# Reading a minibinder's interface with a DUF4258 protein

The surface this binder covers has a helical stretch rich in nonpolar side chains and, beside it, a more polar patch of glutamines and charged residues around a phenylalanine. It belongs to a DUF4258 domain-containing protein from Bacteroidota, and the sequence used may be a single domain of that protein.

Target sequence: MTFLKRLKFYGFGFGLGLMIVYALFGTRSCVTPNEQKMQELVFQQFQLSEKAKCKLICLRKNEQLLKIELRHFEVNYDVSDVHKKPCGEYFIQPKKEFTSSYNYKLVMRDCDTITRIDDISITSSTTCTCQ

Starting binder: SLEMMIETTRGYIGMLERMIVATEARIAEVRRLQEENKGGSPEKRMELKRGVIQNNLFLERAQETLAMVRAILAALEAQQ

A model of the two together, with the target as the first chain:
Amino acid sequence: MTFLKRLKFYGFGFGLGLMIVYALFGTRSCVTPNEQKMQELVFQQFQLSEKAKCKLICLRKNEQLLKIELRHFEVNYDVSDVHKKPCGEYFIQPKKEFTSSYNYKLVMRDCDTITRIDDISITSSTTCTCQ
Amino acid sequence: SLEMMIETTRGYIGMLERMIVATEARIAEVRRLQEENKGGSPEKRMELKRGVIQNNLFLERAQETLAMVRAILAALEAQQ
Repeated sequence: MTFLKRLKFYGFGFGLGLMIVYALFGTRSCVTPNEQKMQELVFQQFQLSEKAKCKLICLRKNEQLLKIELRHFEVNYDVSDVHKKPCGEYFIQPKKEFTSSYNYKLVMRDCDTITRIDDISITSSTTCTCQ
Repeated sequence: SLEMMIETTRGYIGMLERMIVATEARIAEVRRLQEENKGGSPEKRMELKRGVIQNNLFLERAQETLAMVRAILAALEAQQ
């Protein structure tokens, strides 16, 4: 008993330190190109169009919550025009496993240092009166 | 002792907080460089964009780690 108690106390600091190092540096995950593009869009400053701002209010969400939820979203390259001028156009939709969890999609523009949100499409029937 | 475990955990929290502040400062610096290099080469602009992304990923990991260590501290303090 005393040996195990001493081992717990002296090993705690070392064990916690190793856990912290692993949490900070141990997860070099292989991200897909889609996930990489989502990270690129999310880590830029958002500029919402007036239409997108109105839609976000209709969803009862703010920009901070939106950035959190976008972790469950992906780029739909089939309809995106990544070479569109002046900024590539990206259609953003919930990932397959989250399709029932989210009722909106986005149109984003990758403008080098800024992510513009041109529109938010609400996929459920709703009485959002945005122009 | 429990007090030693609590003090050690607080030390790690302090270290993580300093790392977060340093990382936030680095992100602000890279974003300032982006503004200075708007007319720069595509290669330089891409390098700076990659810097912002990588530092933001590290910041997220550090913040999650800090939250976890703070939960451990709370559990230890509850046993006093």

The 80-residue binder uses two helices to meet the target's hydrophobic stretch, from Phe12 to Phe25. Its second helix also runs across the polar patch, which includes the target's Gln39, Glu40, Phe43, Asp110 and Asp112. All structures here are computed, so every effect on binding is a prediction and not a measurement. Each design is made from the running best and compared with it.

## 1. A22G and I53T

Q: What happens with A22G in the binder's first helix and I53T in its second?

A: The design is predicted to bind better and becomes the running best, with both mutations carried forward. Position 22 has no steady target contact as alanine or glycine. Ile53 rests against the target's Glu40, while Thr53 also meets Gln39; the binder's Lys49 loses its hydrogen bond to the target's Gln44. A small polar side chain may suit these neighbors, but neither mutation can be credited separately.

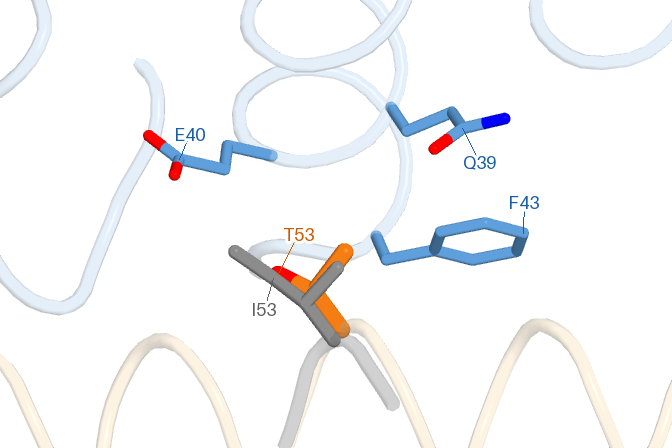
I53T beside the target's Gln39, Glu40 and Phe43, with the old side chain gray, the new one orange and target residues blue. Throughout, dashed lines are the polar contacts of just the one model drawn; the text goes by what most predictions agree on, which may be fewer bonds.

## 2. Y12V

Q: How does the binder fare with Y12V in its first helix?

A: It is predicted to bind worse. Tyr12 lies across the target's Leu16, Gly17 and Ile20 and hydrogen-bonds to the backbone of Gly13. Valine keeps only Ile20, and several neighboring contacts disappear, although the binder's Ile72 now reaches the target's Met19. Glycines leave room on a helix surface, and valine is probably too short to fill it.

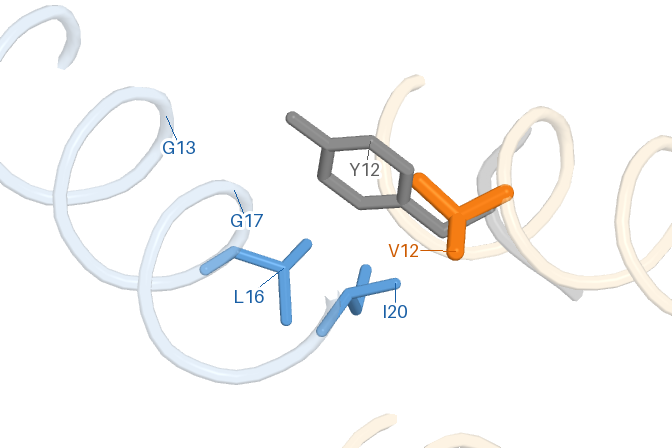
Y12V with the target's Gly13, Leu16, Gly17 and Ile20.

## 3. E35D

Q: Does E35D, which shortens an acidic side chain in the first helix, matter?

A: The mutation is predicted to be tolerated, leaving the running best in place. Neither glutamate nor aspartate makes steady contact with the target here, and the charge is preserved.

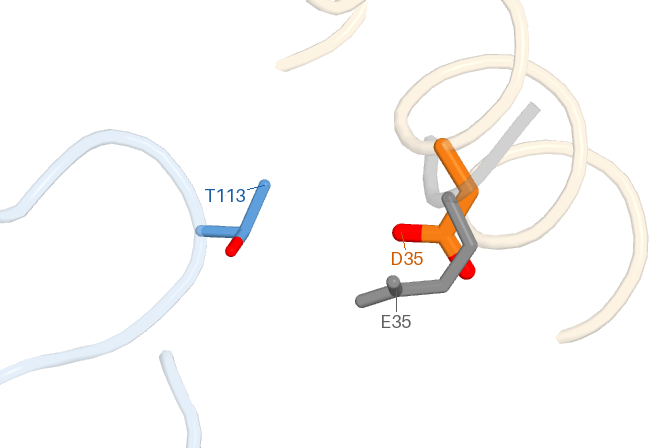
E35D and the target's Thr113.

## 4. R45H

Q: What does R45H do in the second helix?

A: This design is predicted to bind more weakly. Arg45 forms a salt bridge with the target's Asp112, and His45 offers a hydrogen bond in its place. Histidine is shorter and mostly uncharged at neutral pH, so the result suggests that this aspartate prefers a positive partner.

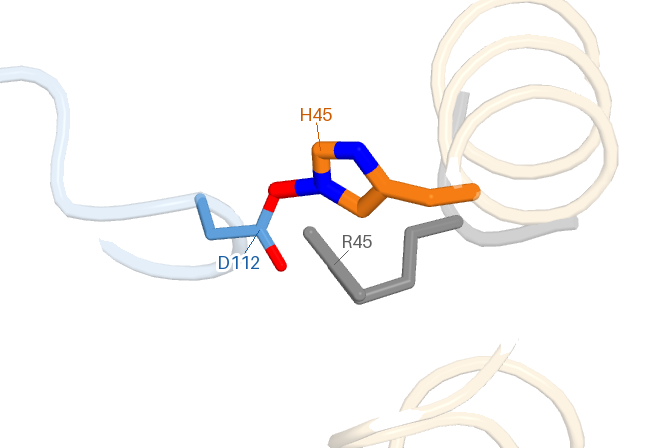
R45H next to the target's Asp112.

## 5. K49I

Q: One turn along that helix, what comes of K49I?

A: The mutation is predicted to be severely damaging. Lys49 forms a salt bridge with the target's Asp110 and lies against Asp112, though it also sits near the positive Lys37. The isoleucine variant cannot be placed reliably on the target, so its contacts are unknown. Removing a positive charge from between acidic residues is a plausible cause.

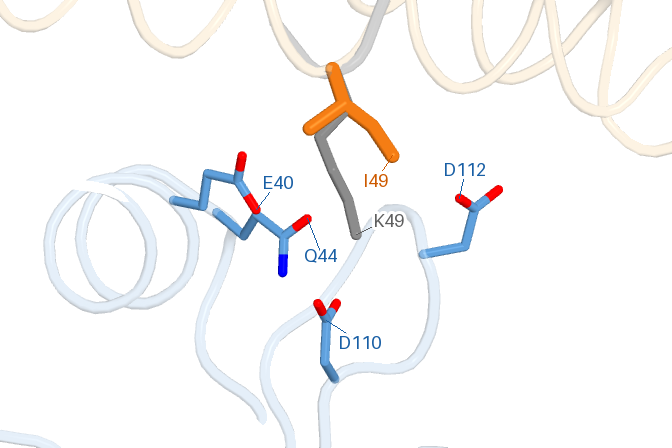
K49I, with the variant laid onto the earlier design's pose, near the target's Glu40, Gln44, Asp110 and Asp112.

## 6. T65V

Q: T65V swaps a hydroxyl for a methyl in the second helix; what follows?

A: The design is predicted to bind about as well, and Thr65 stays. Threonine sits against the target's Ile20 and Ala23. Valine keeps these and adds Leu24, while the binder's Leu16 loses touch with that same residue. Either small, branched side chain appears to fit.

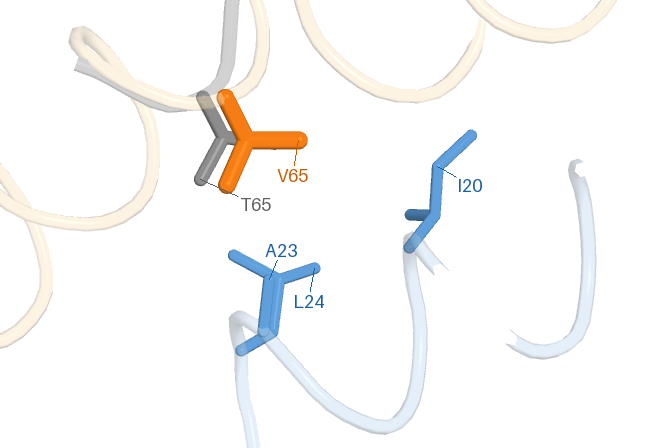
T65V among the target's Ile20, Ala23 and Leu24.

## 7. S1A

Q: What about S1A, at the binder's amino terminus?

A: Predicted binding is essentially unchanged, so Ser1 remains. Serine only grazes the target's Phe9, and alanine has no steady contact. The binder's Leu16 again slips off the target's Leu24, apparently at little cost.

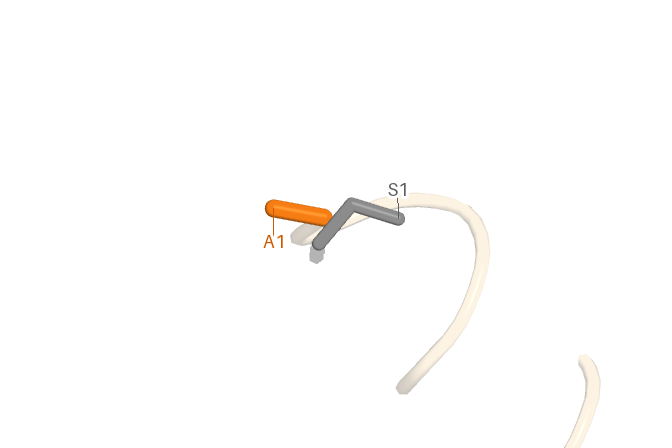
S1A, with no target residue close enough to be drawn.

## 8. M68W

Q: How does the second helix take the bulky mutation M68W?

A: It is predicted to be tolerated, with no change to the running best. Met68 touches the target's Met19, whereas tryptophan spreads over Leu16, Met19 and Ile20. There seems to be room for the ring, but wider contact does not automatically bring an advantage.

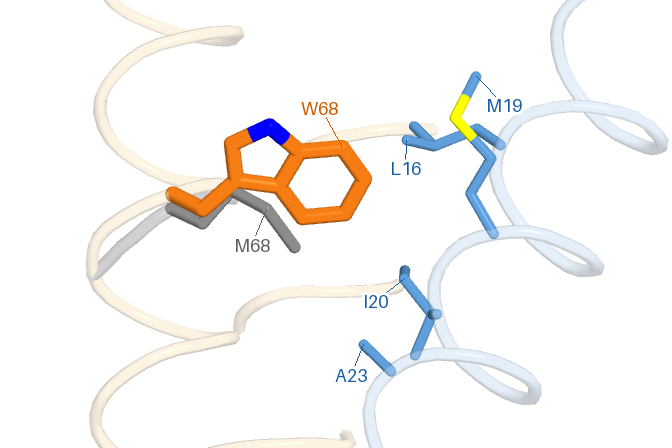
M68W against the target's Leu16, Met19, Ile20 and Ala23.

## 9. L57I

Q: L57I moves the branch point of a side chain in the second helix; what is the effect?

A: The binder is predicted to bind about as tightly, and the mutation is set aside. Leu57 meets the target's Gln39 and Phe43, while isoleucine keeps only Gln39. Elsewhere, the binder's Ile72 picks up the target's Met19. Leucine's particular fit against Phe43 seems dispensable.

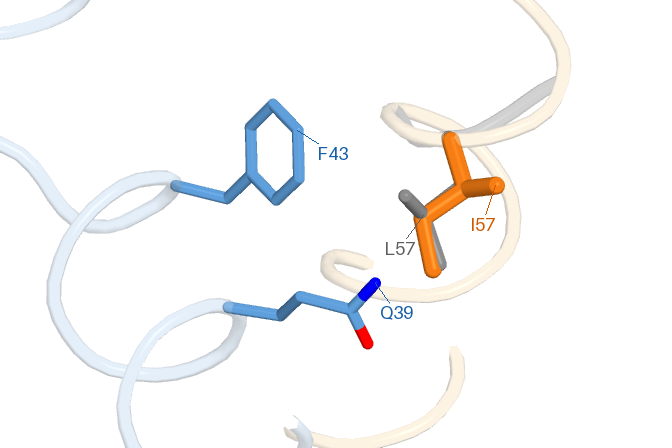
L57I beside the target's Gln39 and Phe43.

## 10. R45H and I72Y

Q: What if R45H is combined with I72Y, far along the same helix?

A: The pair is predicted to bind worse. His45 touches and hydrogen-bonds to the target's Asp112, but the salt bridge is gone. Ile72 only brushes the target's Phe12, Leu16 and Met19; Tyr72 settles against Phe12, and the binder's Met68 leaves Met19. Since R45H is predicted to be damaging alone, it could explain this outcome, and the tyrosine does not rescue it.

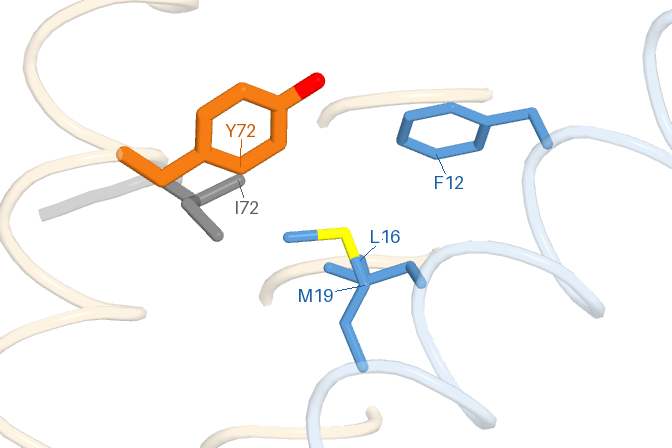
I72Y near the target's Phe12, Leu16 and Met19.

## 11. L57Q

Q: What happens when L57Q puts an amide at position 57?

A: The design is predicted to bind more tightly and becomes the running best. Leucine packs against the target's Gln39 and Phe43. Gln57 gives up Phe43, stays against Gln39, and hydrogen-bonds to both Gln36 and Gln39. An amide can donate and accept hydrogen bonds, which probably suits these glutamines better than leucine or isoleucine does.

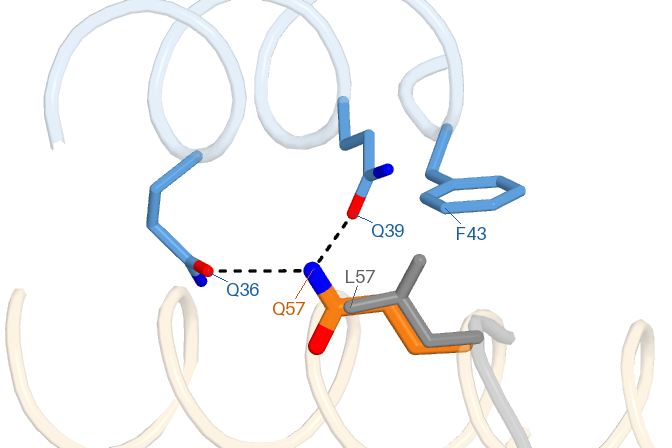
L57Q with the target's Gln36, Gln39 and Phe43.

## 12. T9N

Q: And T9N, which places an amide in the first helix?

A: This mutation is predicted to be damaging. Thr9 rests on the target's Leu16, but asparagine merely skims Leu16 and Phe12, and the binder's Leu76 loses Phe12. Asparagine lacks threonine's methyl group and finds no hydrogen-bond partner on the target here, likely making it a poor match for this oily surface.

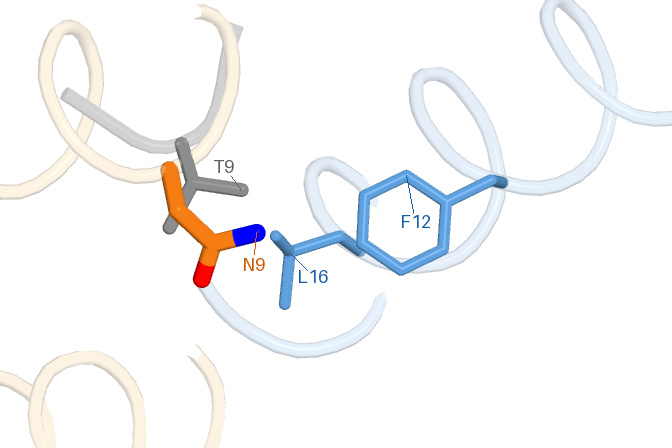
T9N near the target's Phe12 and Leu16.

## 13. Q57E and F58Y

Q: What do the adjacent mutations Q57E and F58Y do together?

A: The design is predicted to bind far worse. Glu57 lies against the target's Phe43, without glutamine's hydrogen bonds to Gln36 and Gln39. Phe58 covers the target's Leu24 and Phe25, whereas Tyr58 keeps only Phe25. The binder's Leu16 and Met19 also lose Leu24. Glutamate cannot normally donate a hydrogen bond, and tyrosine's hydroxyl may disturb a nonpolar cluster, so either mutation or both could be responsible.

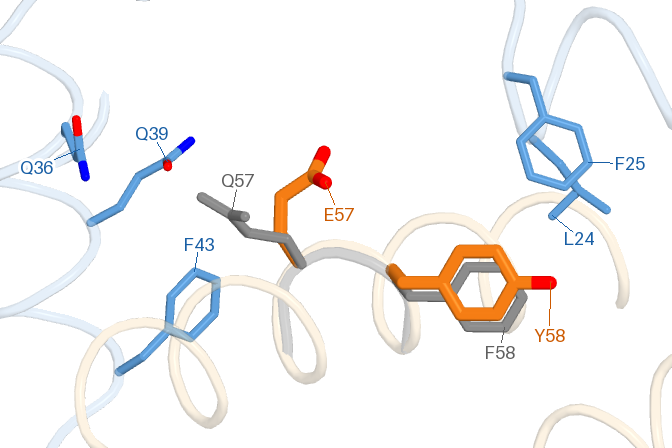
Q57E and F58Y with the target's Leu24, Phe25, Gln36, Gln39 and Phe43.

## 14. V52F

Q: How does V52F, adding a ring to the second helix, turn out?

A: It is predicted to be advantageous and is carried into the running best. Val52 hardly reaches the target's Phe43, but Phe52 packs against it. The binder's Gln57 now touches Phe43 too, and its Lys49 gains a hydrogen bond to the target's Asp112 backbone, while its Arg31 loses one to the Phe43 backbone. Closer aromatic packing is a likely source of the gain.

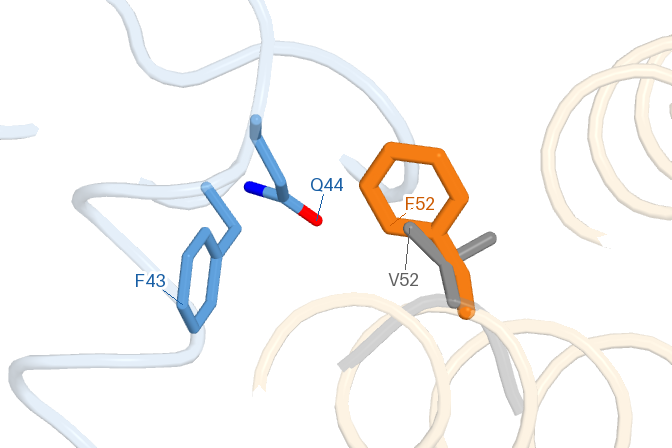
V52F beside the target's Phe43 and Gln44.

## 15. E60R

Q: What follows when E60R reverses a charge in the second helix?

A: The reversal is predicted to be tolerated, and Glu60 is kept. Glutamate forms a salt bridge with the target's Arg71. Arg60 instead lies against Phe43 and Arg71, bringing like charges together, and the binder's Gln57 stops packing against the target's Gln39. The new packing may offset the lost attraction, but the contacts do not fully explain the result.

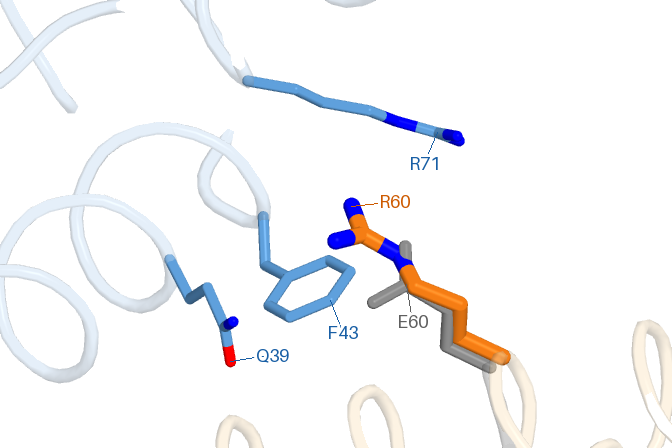
E60R with the target's Gln39, Phe43 and Arg71.

## 16. Y12F

Q: Y12F removes a hydroxyl in the first helix; what does that do?

A: The design is predicted to bind about equally well, so tyrosine stays. In the running best, Tyr12 hydrogen-bonds to the target's backbone at Gly13 and Gly17. Phenylalanine loses those bonds but still covers Leu16, Gly17 and Ile20, and the binder's Met4 gains the target's Phe9. Set beside Y12V, this suggests that the ring matters more than the hydroxyl.

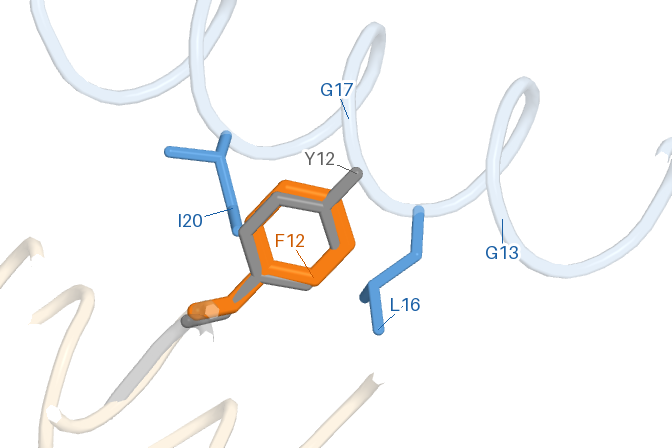
Y12F over the target's Gly13, Leu16, Gly17 and Ile20.

## 17. M5R and F52W

Q: What results from M5R in the first helix with F52W in the second?

A: Together they are predicted to be neutral, and neither is kept. Met5 contacts the target's Phe9 and Phe12, while Arg5 retains only Phe12. Trp52 trades phenylalanine's packing on the target's Phe43 for a hydrogen bond to its backbone. Both effects could be small, or they could cancel.

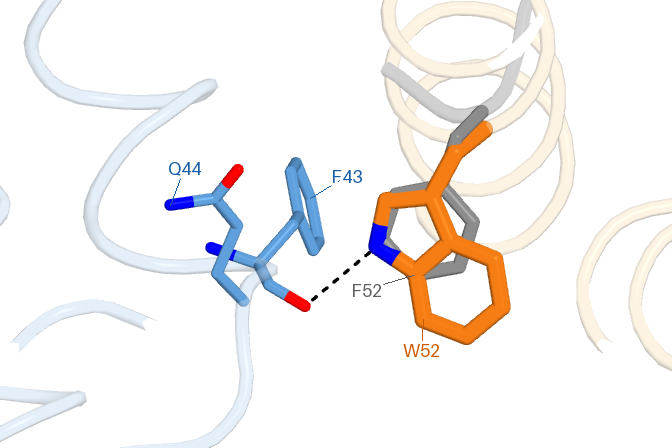
F52W beside the target's Phe43 and Gln44.

## What the target wants from a binder

The overall best is design 14, which carries A22G, V52F, I53T and L57Q. It is predicted to bind far better than the starting binder, and its modeled interface is a confident one.

Final binder: SLEMMIETTRGYIGMLERMIVGTEARIAEVRRLQEENKGGSPEKRMELKRGFTQNNQFLERAQETLAMVRAILAALEAQQ

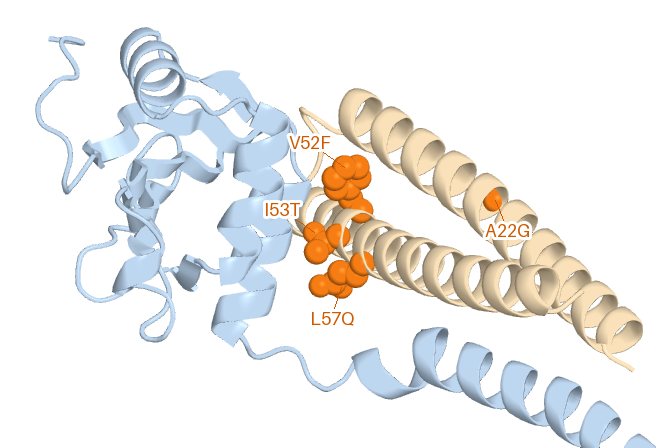
The whole final complex, with the target pale blue, the binder pale orange and side chains that differ from the start as orange spheres.

Along the target's hydrophobic stretch, the predictions favor an aromatic ring at binder position 12, either tyrosine or phenylalanine, and threonine over asparagine at 9. The binder's Phe58 covers the target's Leu24 and Phe25, though its role is not tested alone. Position 65 accepts threonine or valine, and 68 accepts methionine or tryptophan.

On the polar patch, they favor positive side chains at binder positions 45 and 49, facing the target's Asp112 and Asp110. They also favor phenylalanine at 52 against the target's Phe43, and glutamine at 57 to hydrogen-bond with its Gln36 and Gln39. Threonine at 53 is supported only in company with glycine at 22, while position 60 accepts either glutamate or arginine.

The predictions argue most strongly against replacing the binder's Lys49 with isoleucine and against combining Q57E with F58Y. They also disfavor histidine at 45, valine at 12 and asparagine at 9.